Student: What surface does this nanobody cover? The target is an RNA polymerase sigma-70 region 4 domain-containing protein from Acetobacterium.

Target sequence: MKTLKHQITQLDGQIFRNTQYRRHYQNRLAQIDGDTEATARRCQNRIDRLTDQIEADQHQVERLQARMIDLIEGLGDRRIQEILTRRYVGNESFETIAAAMHYDLRWVYRLHQQGLRLINPLEAA

Starting nanobody: QVQLQESGGGLVQAGGSLRLSCAASGFTSSSSLMGWYRQAPGKEREFVAWISSIGLTLYADSVKGRFTISRDNAKNTVYLQMNSLKPEDTAVYYCARTLRFGPNSTAYWGQGTQVTVSS

Computed backbone of the complex, before any changes:
Amino acid sequence: MKTLKHQITQLDGQIFRNTQYRRHYQNRLAQIDGDTEATARRCQNRIDRLTDQIEADQHQVERLQARMIDLIEGLGDRRIQEILTRRYVGNESFETIAAAMHYDLRWVYRLHQQGLRLINPLEAA
Amino acid sequence: QVQLQESGGGLVQAGGSLRLSCAASGFTSSSSLMGWYRQAPGKEREFVAWISSIGLTLYADSVKGRFTISRDNAKNTVYLQMNSLKPEDTAVYYCARTLRFGPNSTAYWGQGTQVTVSS
């Protein structure tokens, strides 16, 4: 579970950075007065490459999230399924989860750890 | 082939309700991760609601308590019940399915349905 989350976090960071780089080149292209067509073409090529990478990374995040959901849905305890879904798909804090489920925070931590012990062997398989 | 068709959008006064439908074909929606997203003019597409194959749900904070995602497996259809609508809910609403990755795999989006909430 934590390995999949780490991979998603790394990809989200990469998507964020590449989106910022693409915005930079889009702004540069919009400000070019047309004096150098070669410069405009280089900006567009950079934008195109960044777009392709962003889309590939977005599809990979979707695949990894689908895998996380599949692992969670294979568990037999609805309380654990909800905690893991809120934590790893919904990105909620443990405090938010505890409040939403009307659980004591320590109980949420215990169920979470039980869920990870159940999932880790399935992820390796 | 996989298709998603949204319906149920329209113009509604603030405080009103709408129910969006997403008819799925070419796959079984009950075995897939399904969601609703929305995009207001000039803004990025944002998450609204999410339903797993076993009925676990997630909602964006901005819609919690007002919106409910559900599904009817017999009709292969996913719904979004929107209550207590606000002008800031105005957007094009998209149904979505997550796909496995491969040479022919893409994320499938519907065409979208416009929801306009007047003050």
């Amino acid at each position: 579970m934590k390995t999949l989350k780490h991979q998603i976090t790394q990809l989200d960071g990469q998507i964020f950075r590449n989106t910022q780089y693409r915005r930079h080149y889009q702004n540069r292209l919009a400000q070019i007065d047309g004096d150098t067509e070669a410069t405009a073409r280089r900006c567009q090529n950079r934008i195109d490459r960044l777009t392709d990478q962003i889309e590939a990374d977005q599809h990979q995040v979707e695949r990894l999230q689908a895998r996380m959901i599949d692992l969670i849905e294979g568990l037999g305890d609805r309380r654990i399924q909800e905690i893991l879904t809120r934590r790893y798909v919904g990105n909620e804090s443990f405090e938010t989860i505890a409040a939403a489920m009307h659980y004591d925070l320590r109980w949420v931590y215990r169920l979470h750890q039980q869920g990870l012990r159940l999932i880790n062997p399935l992820e390796a398989a | 082939q996989v298709q998603l068709q949204e319906s149920g959008g329209g113009l509604v006064q603030a405080g009103g309700s709408l129910r969006l439908s997403c008819a799925a074909s070419g796959f079984t929606s009950s075995s897939s991760l399904m969601g609703w997203y929305r995009q207001a003019p000039g803004k990025e597409r944002e998450f609204v609601a999410w339903i797993s194959s076993i009925g676990l749900t997630l909602y964006a904070d901005s819609v919690k308590g007002r919106f409910t995602i559900s599904r009817d497996n017999a009709k292969n259809t996913v719904y979004l019940q929107m209550n207590s609508l606000k002008p800031e809910d105005t957007a094009v609403y998209y149904c979505a399915r997550t796909l496995r990755f491969g040479p022919n795999s893409t994320a499938y989006w519907g065409q979208g349905t416009q929801v306009t909430v007047s003050s």

Tutor: It covers a mostly helical surface, where the target's hydrophobic I69 and V89 lie among charged residues such as E73, R78 and R86. Numbering is sequential along each chain and follows no antibody scheme. Every structure and binding outcome here comes from computation, and none from experiment.

Student: The first step is S52D in CDR2, where the serine hydrogen-bonds to target E73. What happens?

Tutor: The variant comes out far behind the start in the prediction, with no reliable pose. Putting one carboxylate beside another probably replaces a hydrogen bond with repulsion.

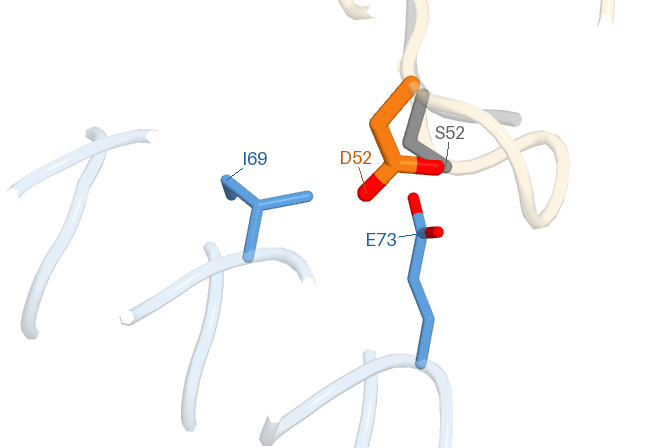
S52D is overlaid on the earlier pose, with the old side chain gray, the new one orange, and target I69 and E73 blue. Only one of the repeated predictions is pictured each time, with dashes for its possible hydrogen bonds; the text goes by what most predictions agree on, which may be fewer bonds.

Student: Binder I54, also in CDR2, rests against target E73 and makes a backbone hydrogen bond to R78. How does I54F fare?

Tutor: It is a poorer predicted binder. Its placement is uncertain, so I can only infer that the larger, flat ring fits this spot less well than isoleucine.

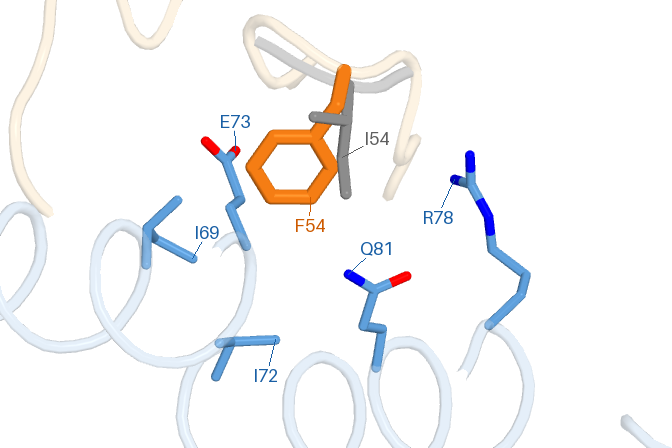
I54F is laid onto the earlier pose near target E73, R78 and Q81.

Student: What about A107D in CDR3? The alanine has no consistent contact with the target.

Tutor: The calculation strongly disfavors it and yields no dependable pose. No lost contact explains this, though target E62 is nearby and might repel the added acid.

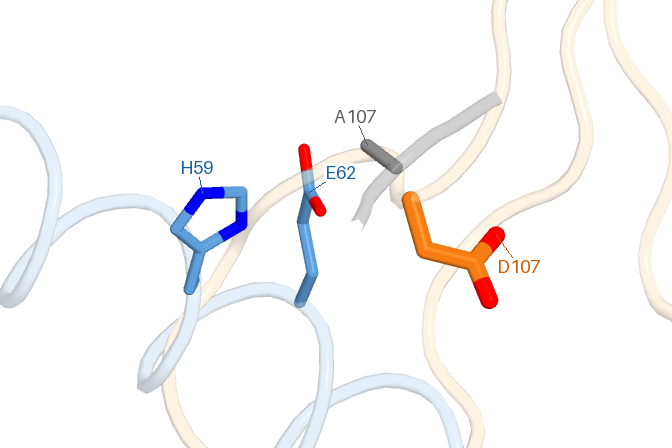
A107D is superimposed on the earlier pose beside target H59 and E62.

Student: In CDR2, L56 lies against target R78 and Q81. What does L56D do?

Tutor: It is predicted to destabilize the complex greatly, and the binder cannot be placed with confidence. An acid near R78 might seem attractive, but target E82 is close too, and the site probably needs nonpolar packing.

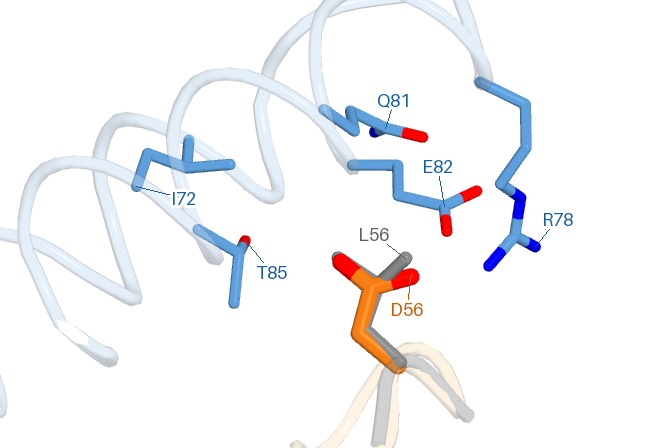
L56D is overlaid on the earlier pose among target R78, Q81, E82 and T85.

Student: And L56I, replacing that same leucine against R78 and Q81?

Tutor: That comes out ahead in the prediction and becomes the working design, the basis for comparison. I56 packs against target Q81, E82 and T85, and binder I54 gains contact with Q81. Binder S52 loses its hydrogen bond to E73, and L58 its contact with T85. Isoleucine stays nonpolar but branches closer to the backbone, which may seat the loop better.

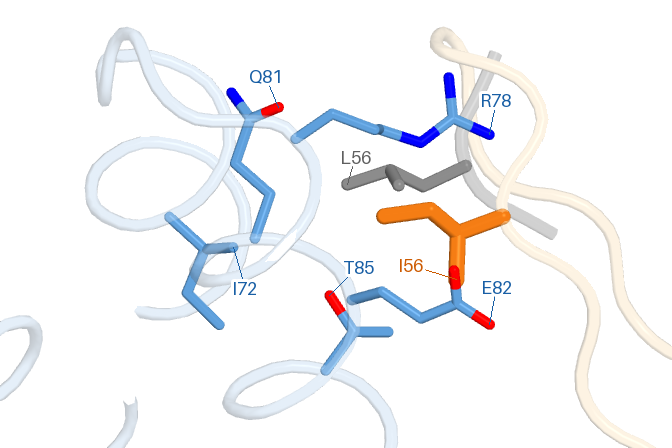
L56I is shown with target R78, Q81, E82 and T85.

Student: T106 in CDR3 hydrogen-bonds to target E62 through both backbone and side chain. How does T106V compare?

Tutor: It is disfavored by the calculation. V106 holds no lasting contact, and binder L58 loses its packing against target V89. Valine has roughly threonine's shape without the hydroxyl, so this position may prefer a polar residue.

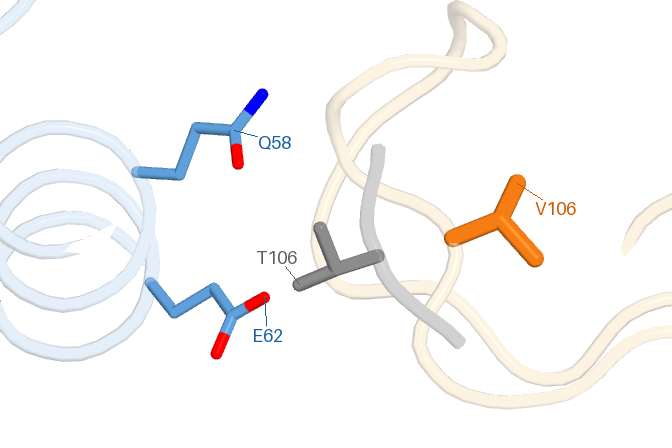
T106V appears beside target Q58 and E62.

Student: L99, in the same loop, leans on target E62. What follows from L99S?

Tutor: The prediction is essentially unchanged, so the working design keeps leucine. Serine touches target A66 instead, perhaps trading one contact for another of similar worth.

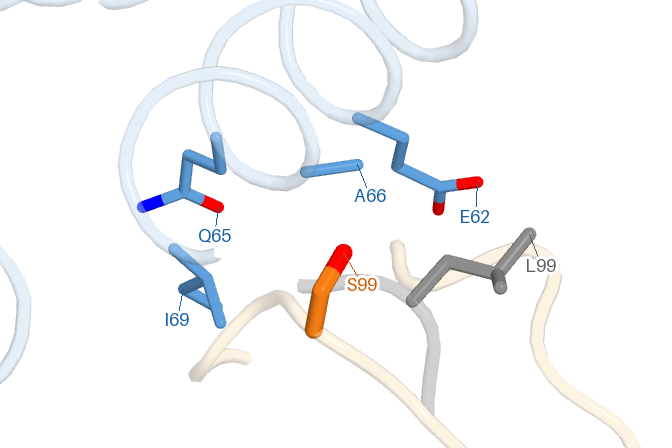
L99S is drawn with target E62, Q65, A66 and I69.

Student: Suppose the threonine bonded to target E62 becomes an acid, T106D?

Tutor: It comes out about level and is not carried forward. D106 has no persistent contact either, so losing the bonds to E62 cannot alone explain the valine result. A polar residue may simply sit more comfortably here.

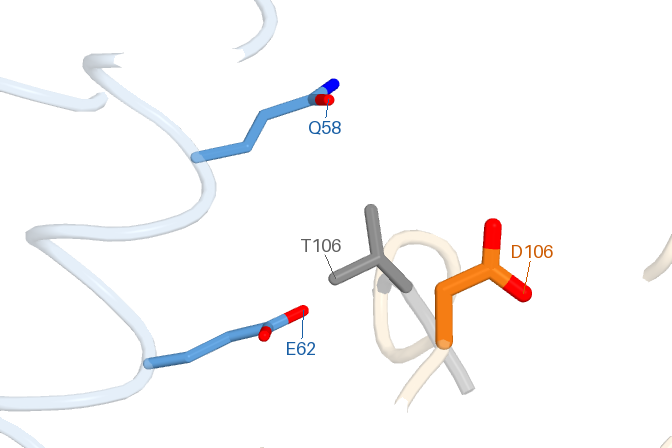
T106D is shown near target Q58 and E62.

Student: L58 in CDR2 covers target R86, V89 and G90. What does L58Y give?

Tutor: A far poorer predicted binder, without a trustworthy pose. Tyrosine is longer and more rigid than leucine, and may not fit this patch.

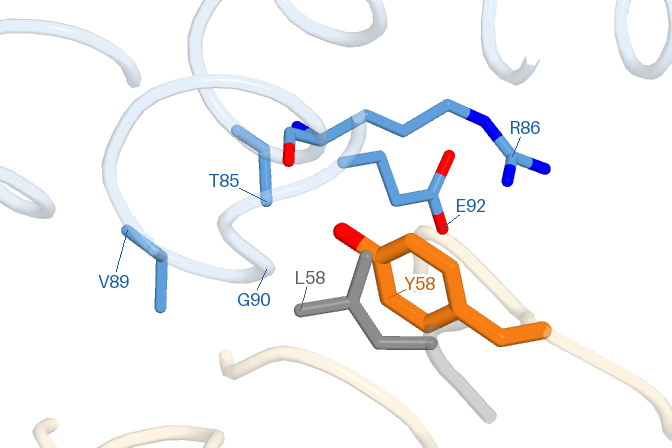
L58Y appears with target T85, R86, V89, G90 and E92.

Student: Binder S52 now only grazes target E73. How about S52W?

Tutor: It falls far behind in the prediction, and no convincing pose emerges. Tryptophan probably crowds the interface. Together with S52D, this suggests a preference for a small, neutral residue, even when it makes little contact.

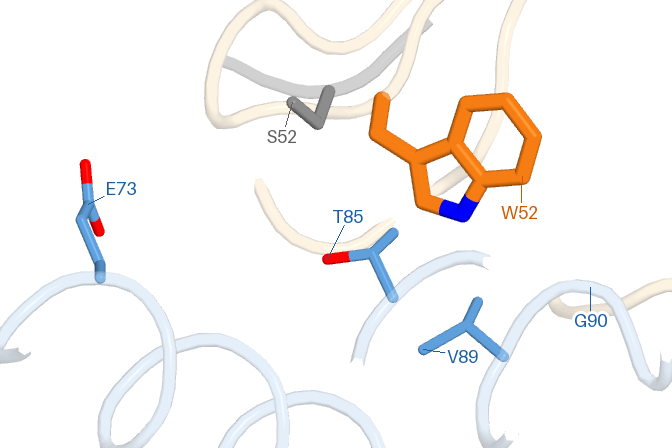
S52W is drawn with target E73, T85, V89 and G90.

Student: F101 in CDR3 sits against target V89 and G90. What is the effect of F101E?

Tutor: The substitution is predicted to destabilize the complex. The pose shifts, and the glutamate finds no steady partner. A charged group is presumably a poor replacement for a ring covering nonpolar surface.

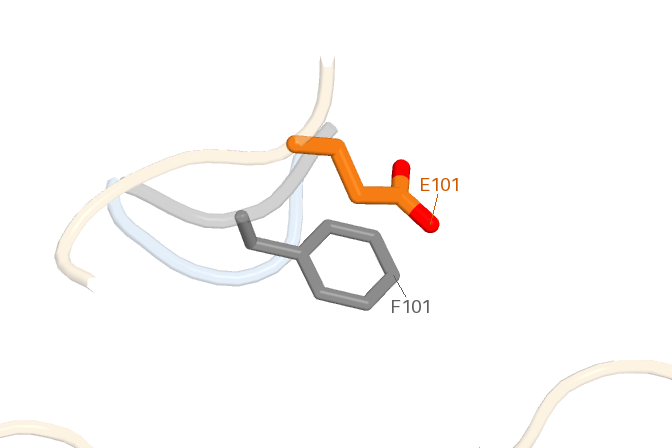
F101E is shown with the old binder laid onto the new pose and no target residue close enough to draw.

Student: In CDR1, L33 contacts target I69. What happens with L33R?

Tutor: The calculation favors it, and the working design becomes L33R+L56I. R33 still packs against I69 and adds salt bridges to target D70 and E73. Binder R100 and T106 also gain packing against target E62. Arginine's long stem can stand in for leucine while its positive tip reaches the two acids, a likely source of the gain.

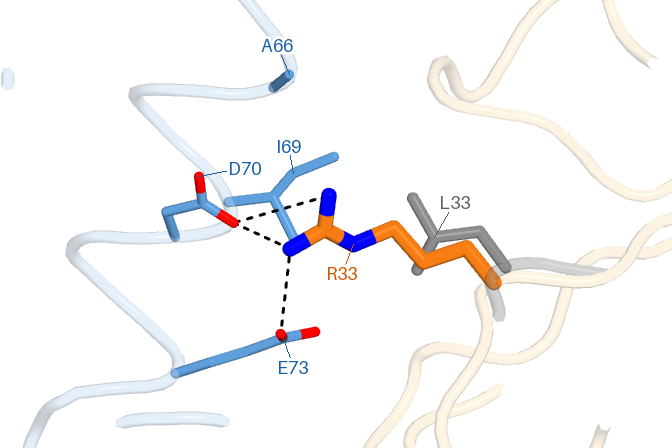
L33R appears among target A66, I69, D70 and E73.

Student: Binder L99 now just brushes target A66 and I69. What does L99S do in this background?

Tutor: Here it gives a better predicted binder and joins the working design. S99 makes backbone hydrogen bonds to target E62 and Q65 and packs against Q65 and A66. Elsewhere in the binder, R100 loses its packing on E62, while F101 and T106 lose backbone hydrogen bonds to Q65 and E62, respectively. The smaller residue may let the backbone approach the helix. Since it made little difference before L33R, its value appears to depend on that substitution.

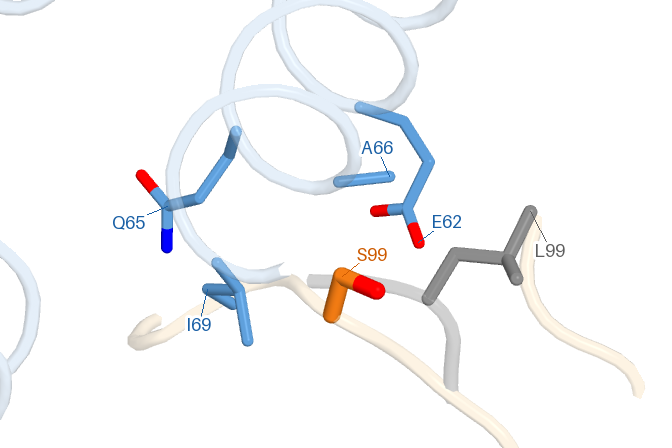
L99S is shown beside target E62, Q65, A66 and I69.

Student: Binder L58 still spans target R86, V89 and G90. How does L58V do?

Tutor: It is heavily disfavored by the calculation. Valine reaches only G90, apparently too short for the rest. With tyrosine also far behind, the patch seems to need leucine's particular size and shape.

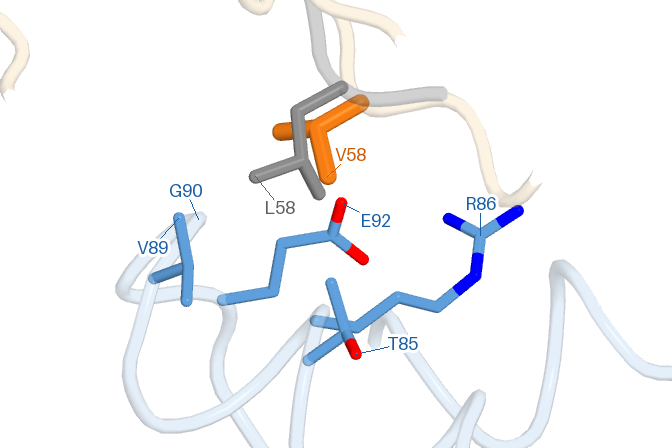
L58V is drawn with target R86, V89 and G90.

Student: Binder T106 now has only a glancing contact with target Q58. What does T106V do at this step?

Tutor: It comes out far behind in the prediction, with no reliable placement. So faint a contact does not explain so large a loss. The hydroxyl may help the loop's shape or solvation.

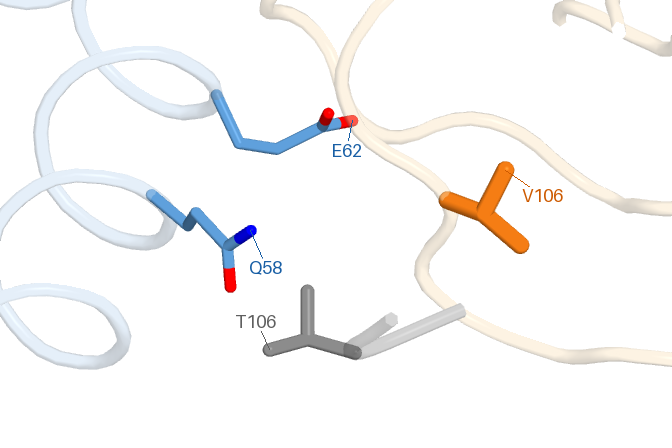
T106V is overlaid on the earlier pose near target Q58 and E62.

Student: Its CDR3 neighbor S105 hydrogen-bonds to target Q58. And S105N?

Tutor: Predicted binding stays about the same, so serine remains. Asparagine keeps the hydrogen bond and adds packing against Q58, while binder T98 gains a hydrogen bond to target E62. These extra contacts bring no clear benefit, perhaps because polar groups must give up water to make them.

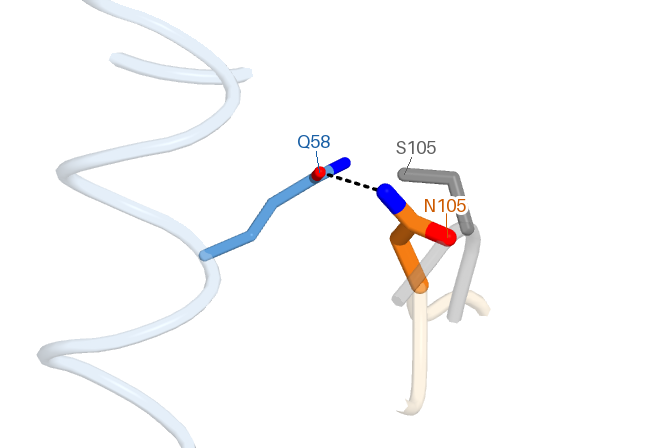
S105N appears next to target Q58.

Student: Which design is best overall?

Tutor: L33R+L56I+L99S, a far better predicted binder than the start, though its modelled interface carries only moderate confidence.

Its sequence is: QVQLQESGGGLVQAGGSLRLSCAASGFTSSSSRMGWYRQAPGKEREFVAWISSIGITLYADSVKGRFTISRDNAKNTVYLQMNSLKPEDTAVYYCARTSRFGPNSTAYWGQGTQVTVSS

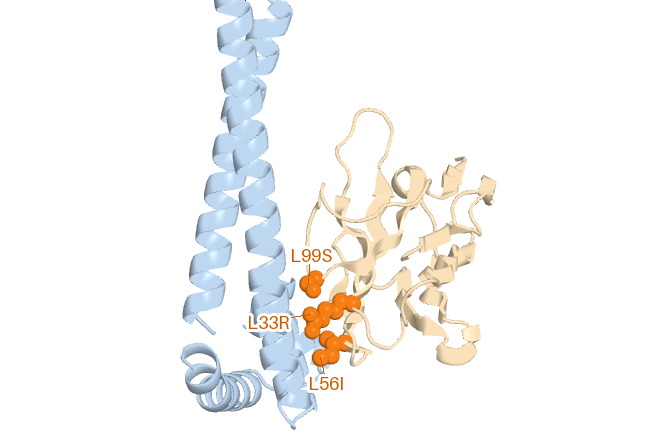
The whole final complex shows the target in pale blue and the binder in pale orange, with the side chains of L33R+L56I+L99S as orange spheres.

Student: So what does this target want from a binder?

Tutor: The predictions favor closely fitted aliphatic side chains in CDR2: I54 against target E73 and Q81, I56 against Q81, E82 and T85, and L58 across R86, V89 and G90. Aromatic residues add cover, with binder F101 on target V89 and G90, and the unvaried W50 on I69 and T85. At binder position 33, they favor a long, positive side chain that covers target I69 and pairs with D70 and E73. With that arginine present, a small serine at 99 is favored, making backbone hydrogen bonds to target E62 and Q65.

Polar contacts complete the modelled interface. Binder S53, N104 and S105 hydrogen-bond to target E73, E62 and Q58, respectively, and binder E44, K64 and R100 form salt bridges with target R23, E92 and D12. Of these positions only 105 is varied, so the importance of the others is unknown.

The predictions argue against acids at binder positions 52, 56, 101 and 107, and against bulky rings at 52, 54 and 58. They also disfavor valine at 58, where it falls short of the patch, and at 106, where a polar side chain fares better.